A phenylalanine on the strand edge of a DUF3168 domain-containing protein from Croceicoccus marked the site addressed here by a 67-residue minibinder. All structures and effects on binding described below came from computation rather than measurement.

Target sequence (possibly one domain of the protein): MEIELRSVMLNAFADNPVLSSELNSITEEAPARASLPWLAITTSASTDWSHKTGRGREIRVAVELQCRGDDPATAALLVRRIEKAIEDISEEQDGFTIVSAHFLRARTEQRRPAVRAILFEYRFRLLAH

Starting binder sequence: DDEDDEAAFALVLSRIESLRDGRSLSPERIAELRAAFERAKDEGEPADILGFRLYFRDGAVELESLN

Predicted starting complex, target first:
Amino acid sequence: MEIELRSVMLNAFADNPVLSSELNSITEEAPARASLPWLAITTSASTDWSHKTGRGREIRVAVELQCRGDDPATAALLVRRIEKAIEDISEEQDGFTIVSAHFLRARTEQRRPAVRAILFEYRFRLLAH
Amino acid sequence: DDEDDEAAFALVLSRIESLRDGRSLSPERIAELRAAFERAKDEGEPADILGFRLYFRDGAVELESLN
Repeated sequence: MEIELRSVMLNAFADNPVLSSELNSITEEAPARASLPWLAITTSASTDWSHKTGRGREIRVAVELQCRGDDPATAALLVRRIEKAIEDISEEQDGFTIVSAHFLRARTEQRRPAVRAILFEYRFRLLAH
Repeated sequence: DDEDDEAAFALVLSRIESLRDGRSLSPERIAELRAAFERAKDEGEPADILGFRLYFRDGAVELESLN
């Protein structure tokens, strides 16, 4: 379910018109070389969330947005669209149900004067069909 | 520096509004958020506001859900 969830998230980002038009890259790992801004699913971790009636997983997913440091308006727009794209993911997926998607934390850092990095962490709870 | 701080505040505000189904905060709530942001920045202590914990760590702004 973790690999499938990451794929669902990539598709949700790529299918968002604002994200797809503004981002130079949407990938599963930070790109080795890409123009800013870019978005990546950087890490994920899963734990058992099974019940007597079915198999479940709790998955924490970290996503990184990197933007030009001199363009805060675009950063704010992209943050809002990333969060909306996650919230709009359909509950029913092929092979599992997304029971919940919950914001955990975010971190904003300046890396050099030219780069603003924004990290998001979400907790998903999934049930296998 | 002042531009960086203002951009950080704008991102915190935008994220909180997004997590509230896009509902804008009232001017009074925005003022409360800014006061919490400035305290966290100036004092180096976490500030809890609107169900979130806001703090500065290692030169970065963090926002954590308390739920």

The binder's third strand paired with the target through backbone hydrogen bonds, from Val61, Leu63 and Ser65 to target Thr108, Ala106 and Leu104, respectively. Its first helix placed Leu11 against target Ala75, Ala76 and Ile118, while binder Arg15, Leu19, Phe52 and Ser65 gathered around the phenylalanine, Phe103. Every substitution was made in the binder, on the best design so far, termed the template.

Glu64Ser scored below the starting template. On the third strand, Glu64 had rested against target Arg105 and formed a salt bridge with it. The short, neutral serine could not supply that charge pairing, a possible cause, although the variant could not be placed reliably on the target.

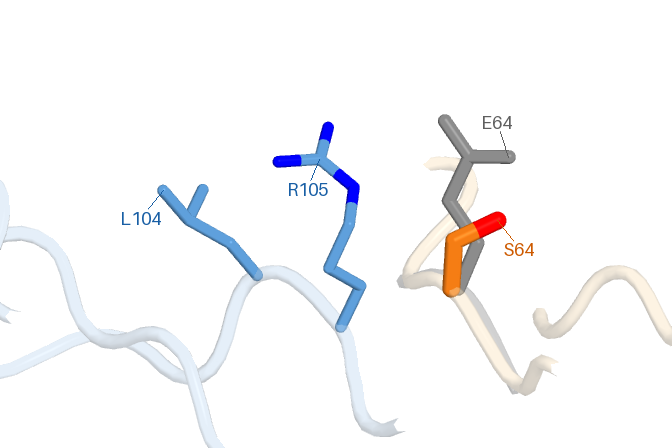
Glu64Ser near target Leu104 and Arg105, with the old side chain in gray, the new one in orange and target residues in blue. Throughout, dashed lines are the polar contacts of just the one model drawn; a bond that most other predictions lack is treated as absent in the text.

Glu64Gln also gave a predicted loss. Glutamine kept the length of glutamate without its charge, and again no dependable complex emerged. In this template, length alone apparently could not replace the attraction to target Arg105.

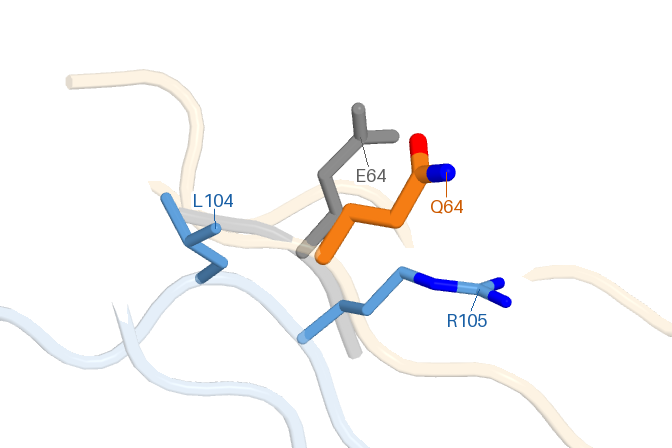
Glu64Gln beside target Leu104 and Arg105.

For Glu17Trp, the predicted effect was negative. Glu17, on the first helix, had only grazed target Arg80, and the binding mode with the bulky, uncharged tryptophan was uncertain, so the contacts did not explain the loss.

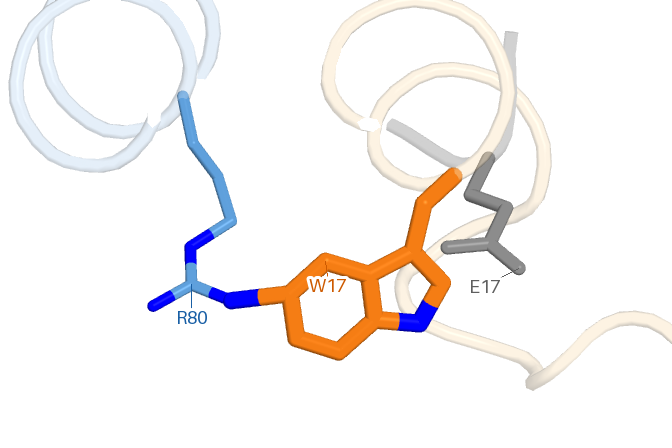
Glu17Trp with target Arg80.

Ser14Ala scored far above the template and replaced it. Where serine had scarcely reached target Ala76 and Arg80, alanine sat against both. Being less polar and more helix-favoring, it may have helped seat the first helix. Nearby, binder Glu17 gained a salt bridge to target Arg80, and binder Arg15 traded contact with target Ala106 for contact with Val79 and a hydrogen bond to Tyr122. Binder Ser18 lost its hydrogen bond to target Glu83.

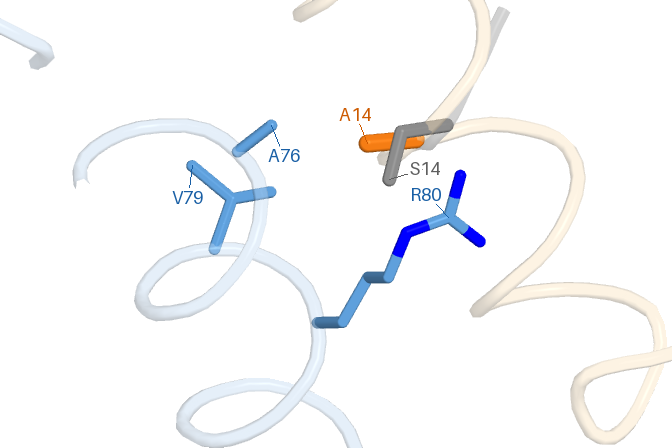
Ser14Ala with target Ala76, Val79 and Arg80.

Arg15Thr brought a predicted gain and was carried forward. Arginine had touched target Val79, Phe103 and Phe120, with a salt bridge to Glu83 and a hydrogen bond to Tyr122. Threonine kept only the Phe103 contact, and binder Glu64 eased away from target Arg105. These losses did not account for the gain, though a compact side chain may have cost less to immobilize than a long, flexible one.

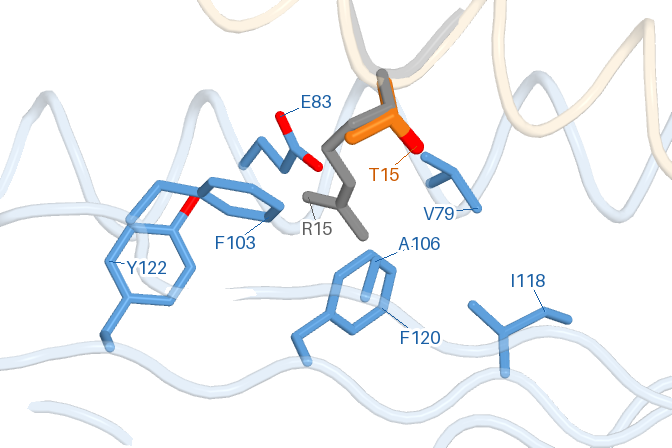
Arg15Thr among target Val79, Glu83, Phe103, Phe120 and Tyr122.

By the model, Gly59Tyr was far less likely to bind. Gly59 lay in the loop before the third strand, just brushing target Glu109, and the variant had no reliable placement. The loop may have needed glycine's backbone freedom or lacked room for a ring.

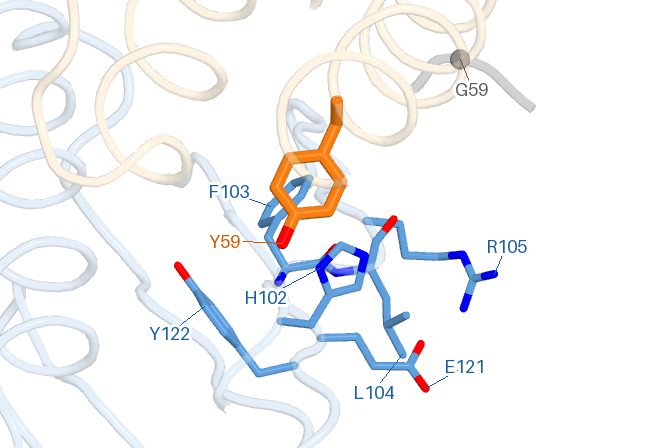
Gly59Tyr laid onto the template's pose, with target residues including Phe103, Arg105 and Tyr122.

Glu64Tyr scored about level with the template and was not retained. In this template Glu64 made only glancing contact with target Leu104 and Arg105, whereas tyrosine lay against Arg105. Packing along the arginine may have compensated for the missing charge.

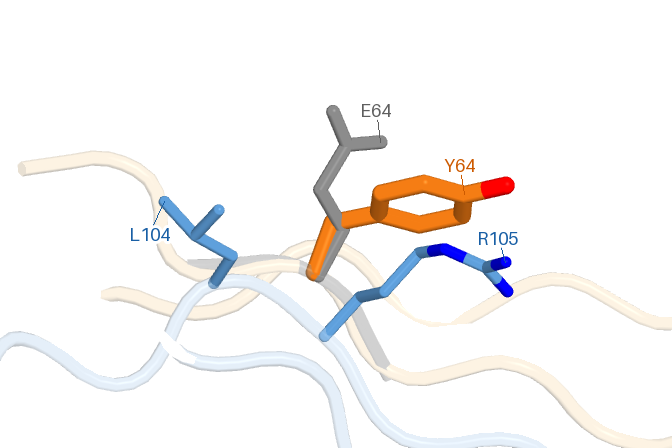
Glu64Tyr alongside target Leu104 and Arg105.

Ala60Asp left the prediction essentially unchanged, and alanine stayed. On the third strand, it had contacted target Arg107 and Glu109. Aspartate instead touched Thr108 and Glu109 and formed a hydrogen bond to the Gln110 backbone, a benefit perhaps cancelled by repulsion from Glu109.

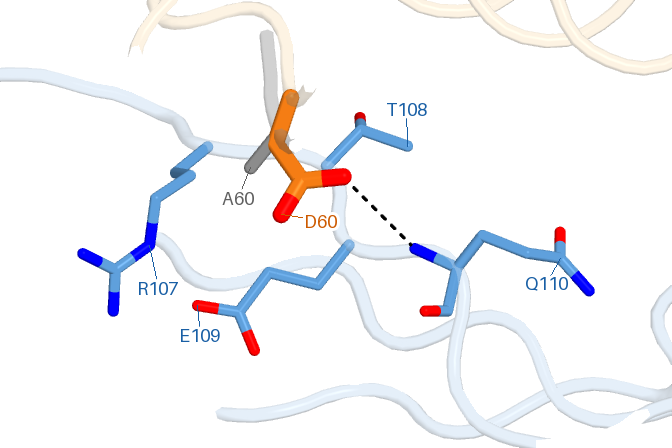
Ala60Asp with target Arg107, Thr108, Glu109 and Gln110.

Leu19Tyr produced a predicted loss. Both side chains reached target Phe103 from the first helix, but in the variant binder Asp4 no longer rested on target Gln110. The larger, more polar ring may have shifted the helix.

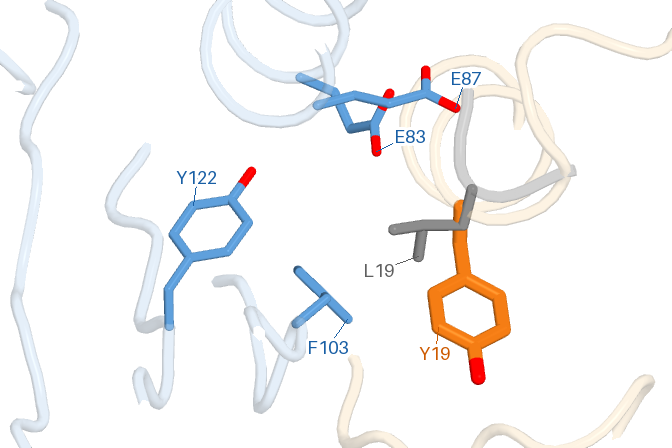
Leu19Tyr near target Glu83, Glu87, Phe103 and Tyr122.

The predicted effect of Glu17Asn was negative. The shorter, neutral asparagine gave up the salt bridge to target Arg80 and found no lasting partner. That probably outweighed a new contact between binder Ser18 and the same arginine.

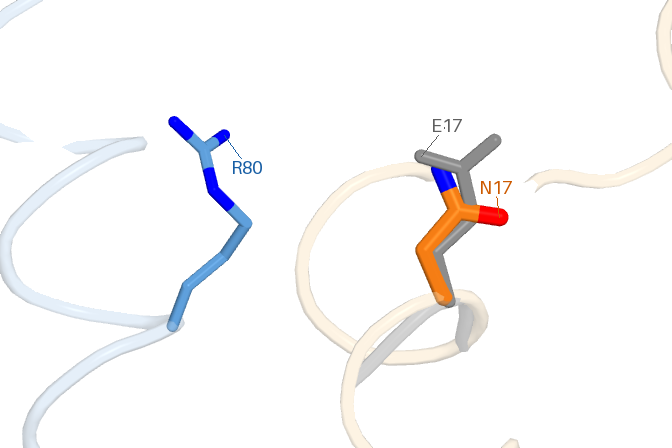
Glu17Asn with target Arg80.

Glu62Asp made no appreciable predicted difference and was not adopted. Either acid lay against target Arg107 and formed a salt bridge with it, suggesting that this strand position tolerated a shorter side chain when the charge was kept. Binder Ser18 also gained contact with target Arg80.

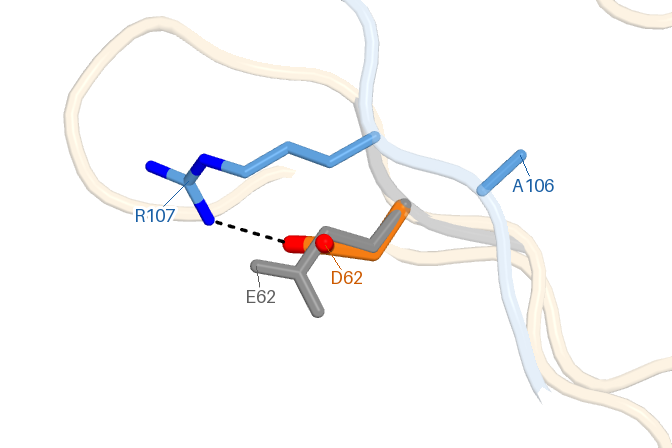
Glu62Asp beside target Ala106 and Arg107.

Leu11Arg scored far below the template. Leucine had nestled among target Ala75, Ala76, Arg116 and Ile118, and no trustworthy complex was obtained with arginine. A positive charge was probably ill suited to a largely nonpolar patch already bordered by an arginine.

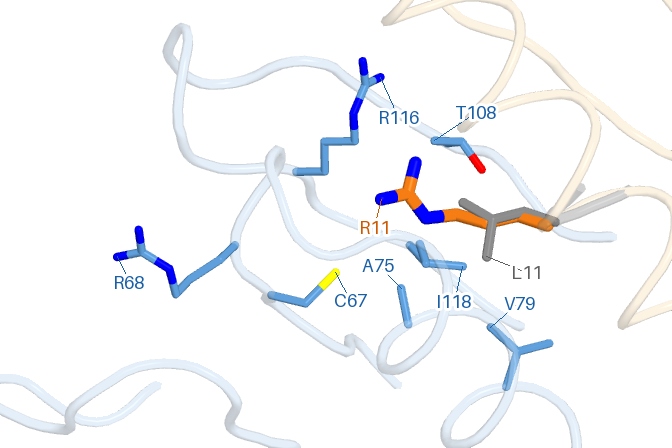
Leu11Arg among target Ala75, Val79, Arg116 and Ile118.

Val61Gln/Glu64Trp led to a large predicted loss. Val61 had paired through its backbone with target Thr108, while Glu64 had only skimmed target Leu104 and Arg105. The variant's placement was unresolved. Removing a strand-favoring valine or adding a bulky tryptophan could have disturbed the pairing, but neither effect was isolated.

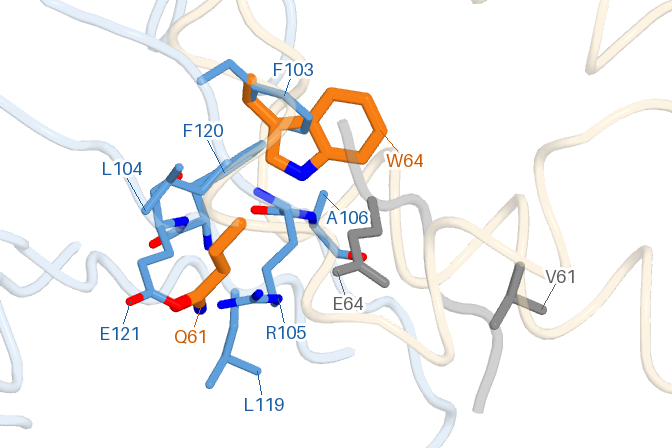
Val61Gln/Glu64Trp laid onto the template's pose, with target residues including Phe103, Leu104, Arg105 and Ala106.

With Ala14Trp, the predicted effect was strongly negative. Tryptophan still touched target Ala76 and Arg80, but binder Ala7 lost target Pro72, and binder Leu11 lost target Ala75 and Ala76. The large ring probably levered the helix away, which a new hydrogen bond from binder Arg57 to target Arg107, involving the backbone, did not offset.

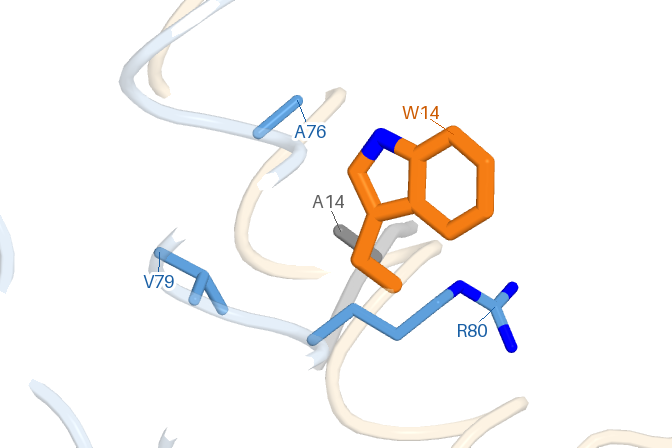
Ala14Trp with target Ala76, Val79 and Arg80.

Ser18Glu scored on a par with the template, which was kept. Serine had touched target Glu83, while glutamate also reached Arg80 and Lys84 but approached the like charge of Glu87. Binder Thr15 gained a hydrogen bond to target Glu83, and binder Leu11 exchanged target Arg116 for Val79. Binder Ala7 and Ala14 lost target Pro72 and Ala76, respectively, so the changes along the helix appeared to balance.

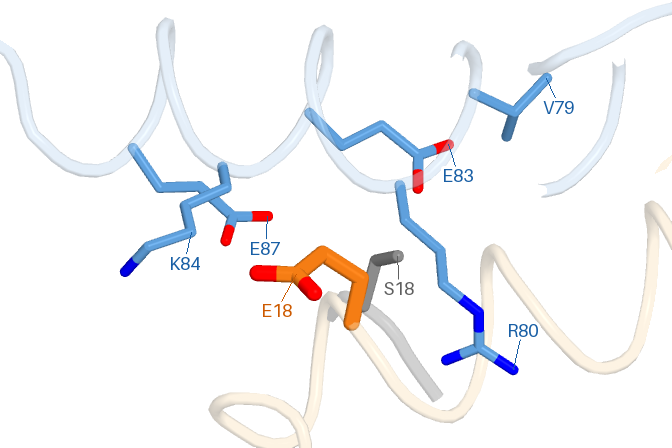
Ser18Glu near target Arg80, Glu83, Lys84 and Glu87.

Glu17Gln/Glu64Lys was much less likely to bind, according to the model. The salt bridge from position 17 to target Arg80 dwindled to a marginal contact, and Lys64 set a positive side chain against target Arg105. Binder Leu11 and Glu62 lost their packing against target Arg116 and Arg107, respectively, although binder Arg57 gained a backbone hydrogen bond to the latter. Both substitutions removed an acid facing an arginine, a plausible cause, but their shares could not be separated.

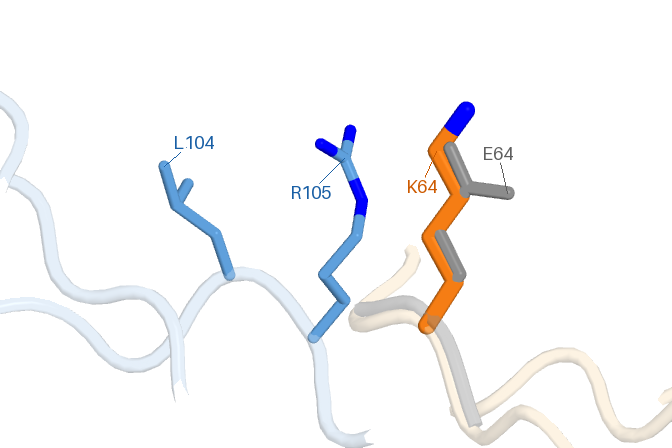
Glu64Lys with target Leu104 and Arg105.

Glu64Met was predicted to be about neutral, and glutamate remained. Methionine lay against target Arg105, which glutamate had only brushed. As with tyrosine, nonpolar contact along the arginine may have stood in for charge attraction.

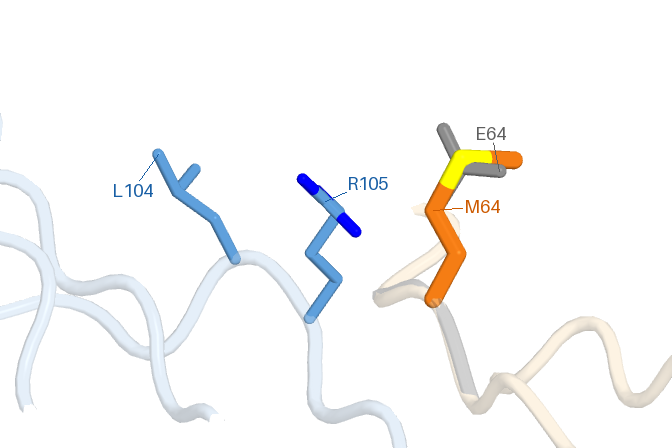
Glu64Met next to target Leu104 and Arg105.

Leu19Val/Val61Ala scored above the template, and both substitutions were kept. Val19 still contacted target Phe103, and Ala61 preserved the backbone pairing with target Thr108. Binder Arg57 gained a backbone hydrogen bond to target Arg107, and binder Asp21 no longer lay near the like-charged target Glu87. Smaller side chains may have allowed a better fit, though neither substitution could be credited alone.

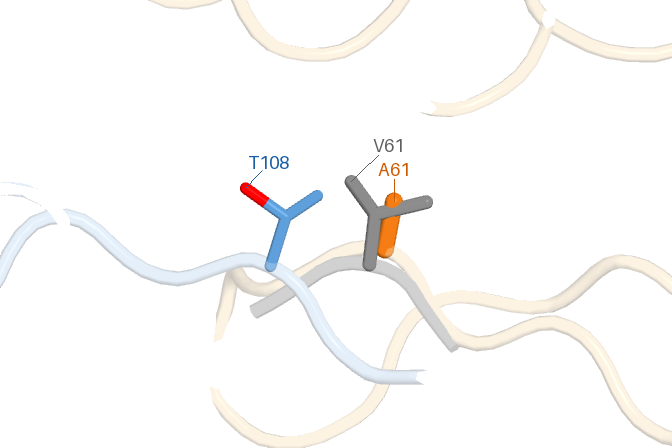
Val61Ala with target Thr108.

The best design overall was therefore Ser14Ala/Arg15Thr/Leu19Val/Val61Ala. It scored far above the start, and its confidently predicted interface again included the salt bridge from binder Glu64 to target Arg105.

Final binder sequence: DDEDDEAAFALVLATIESVRDGRSLSPERIAELRAAFERAKDEGEPADILGFRLYFRDGAAELESLN

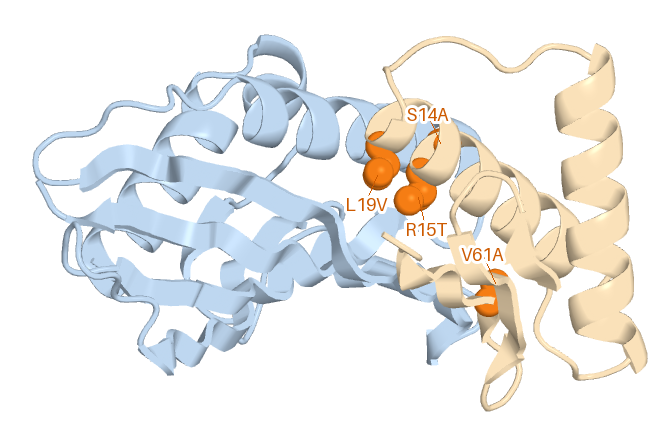
The final complex, with the target in pale blue, the binder in pale orange and side chains that differ from the start as orange spheres.

For this target, the predictions favored a binder strand paired through the backbone at positions 61, 63 and 65, beside a closely seated helix. On that helix they favored nonpolar leucine at 11, small alanine at 14, and compact residues at 15 and 19 that joined binder Phe52 around target Phe103. Acids at binder positions 4, 17, 62 and 64 complemented target Arg116, Arg80, Arg107 and Arg105, respectively. Position 62 accepted either acid, and 64 tolerated tyrosine or methionine in a later template. The predictions disfavored arginine at 11, aromatic bulk at 14, 17, 19 or the loop glycine at 59, loss of the acid at 17, and, in the starting design, serine or glutamine at 64.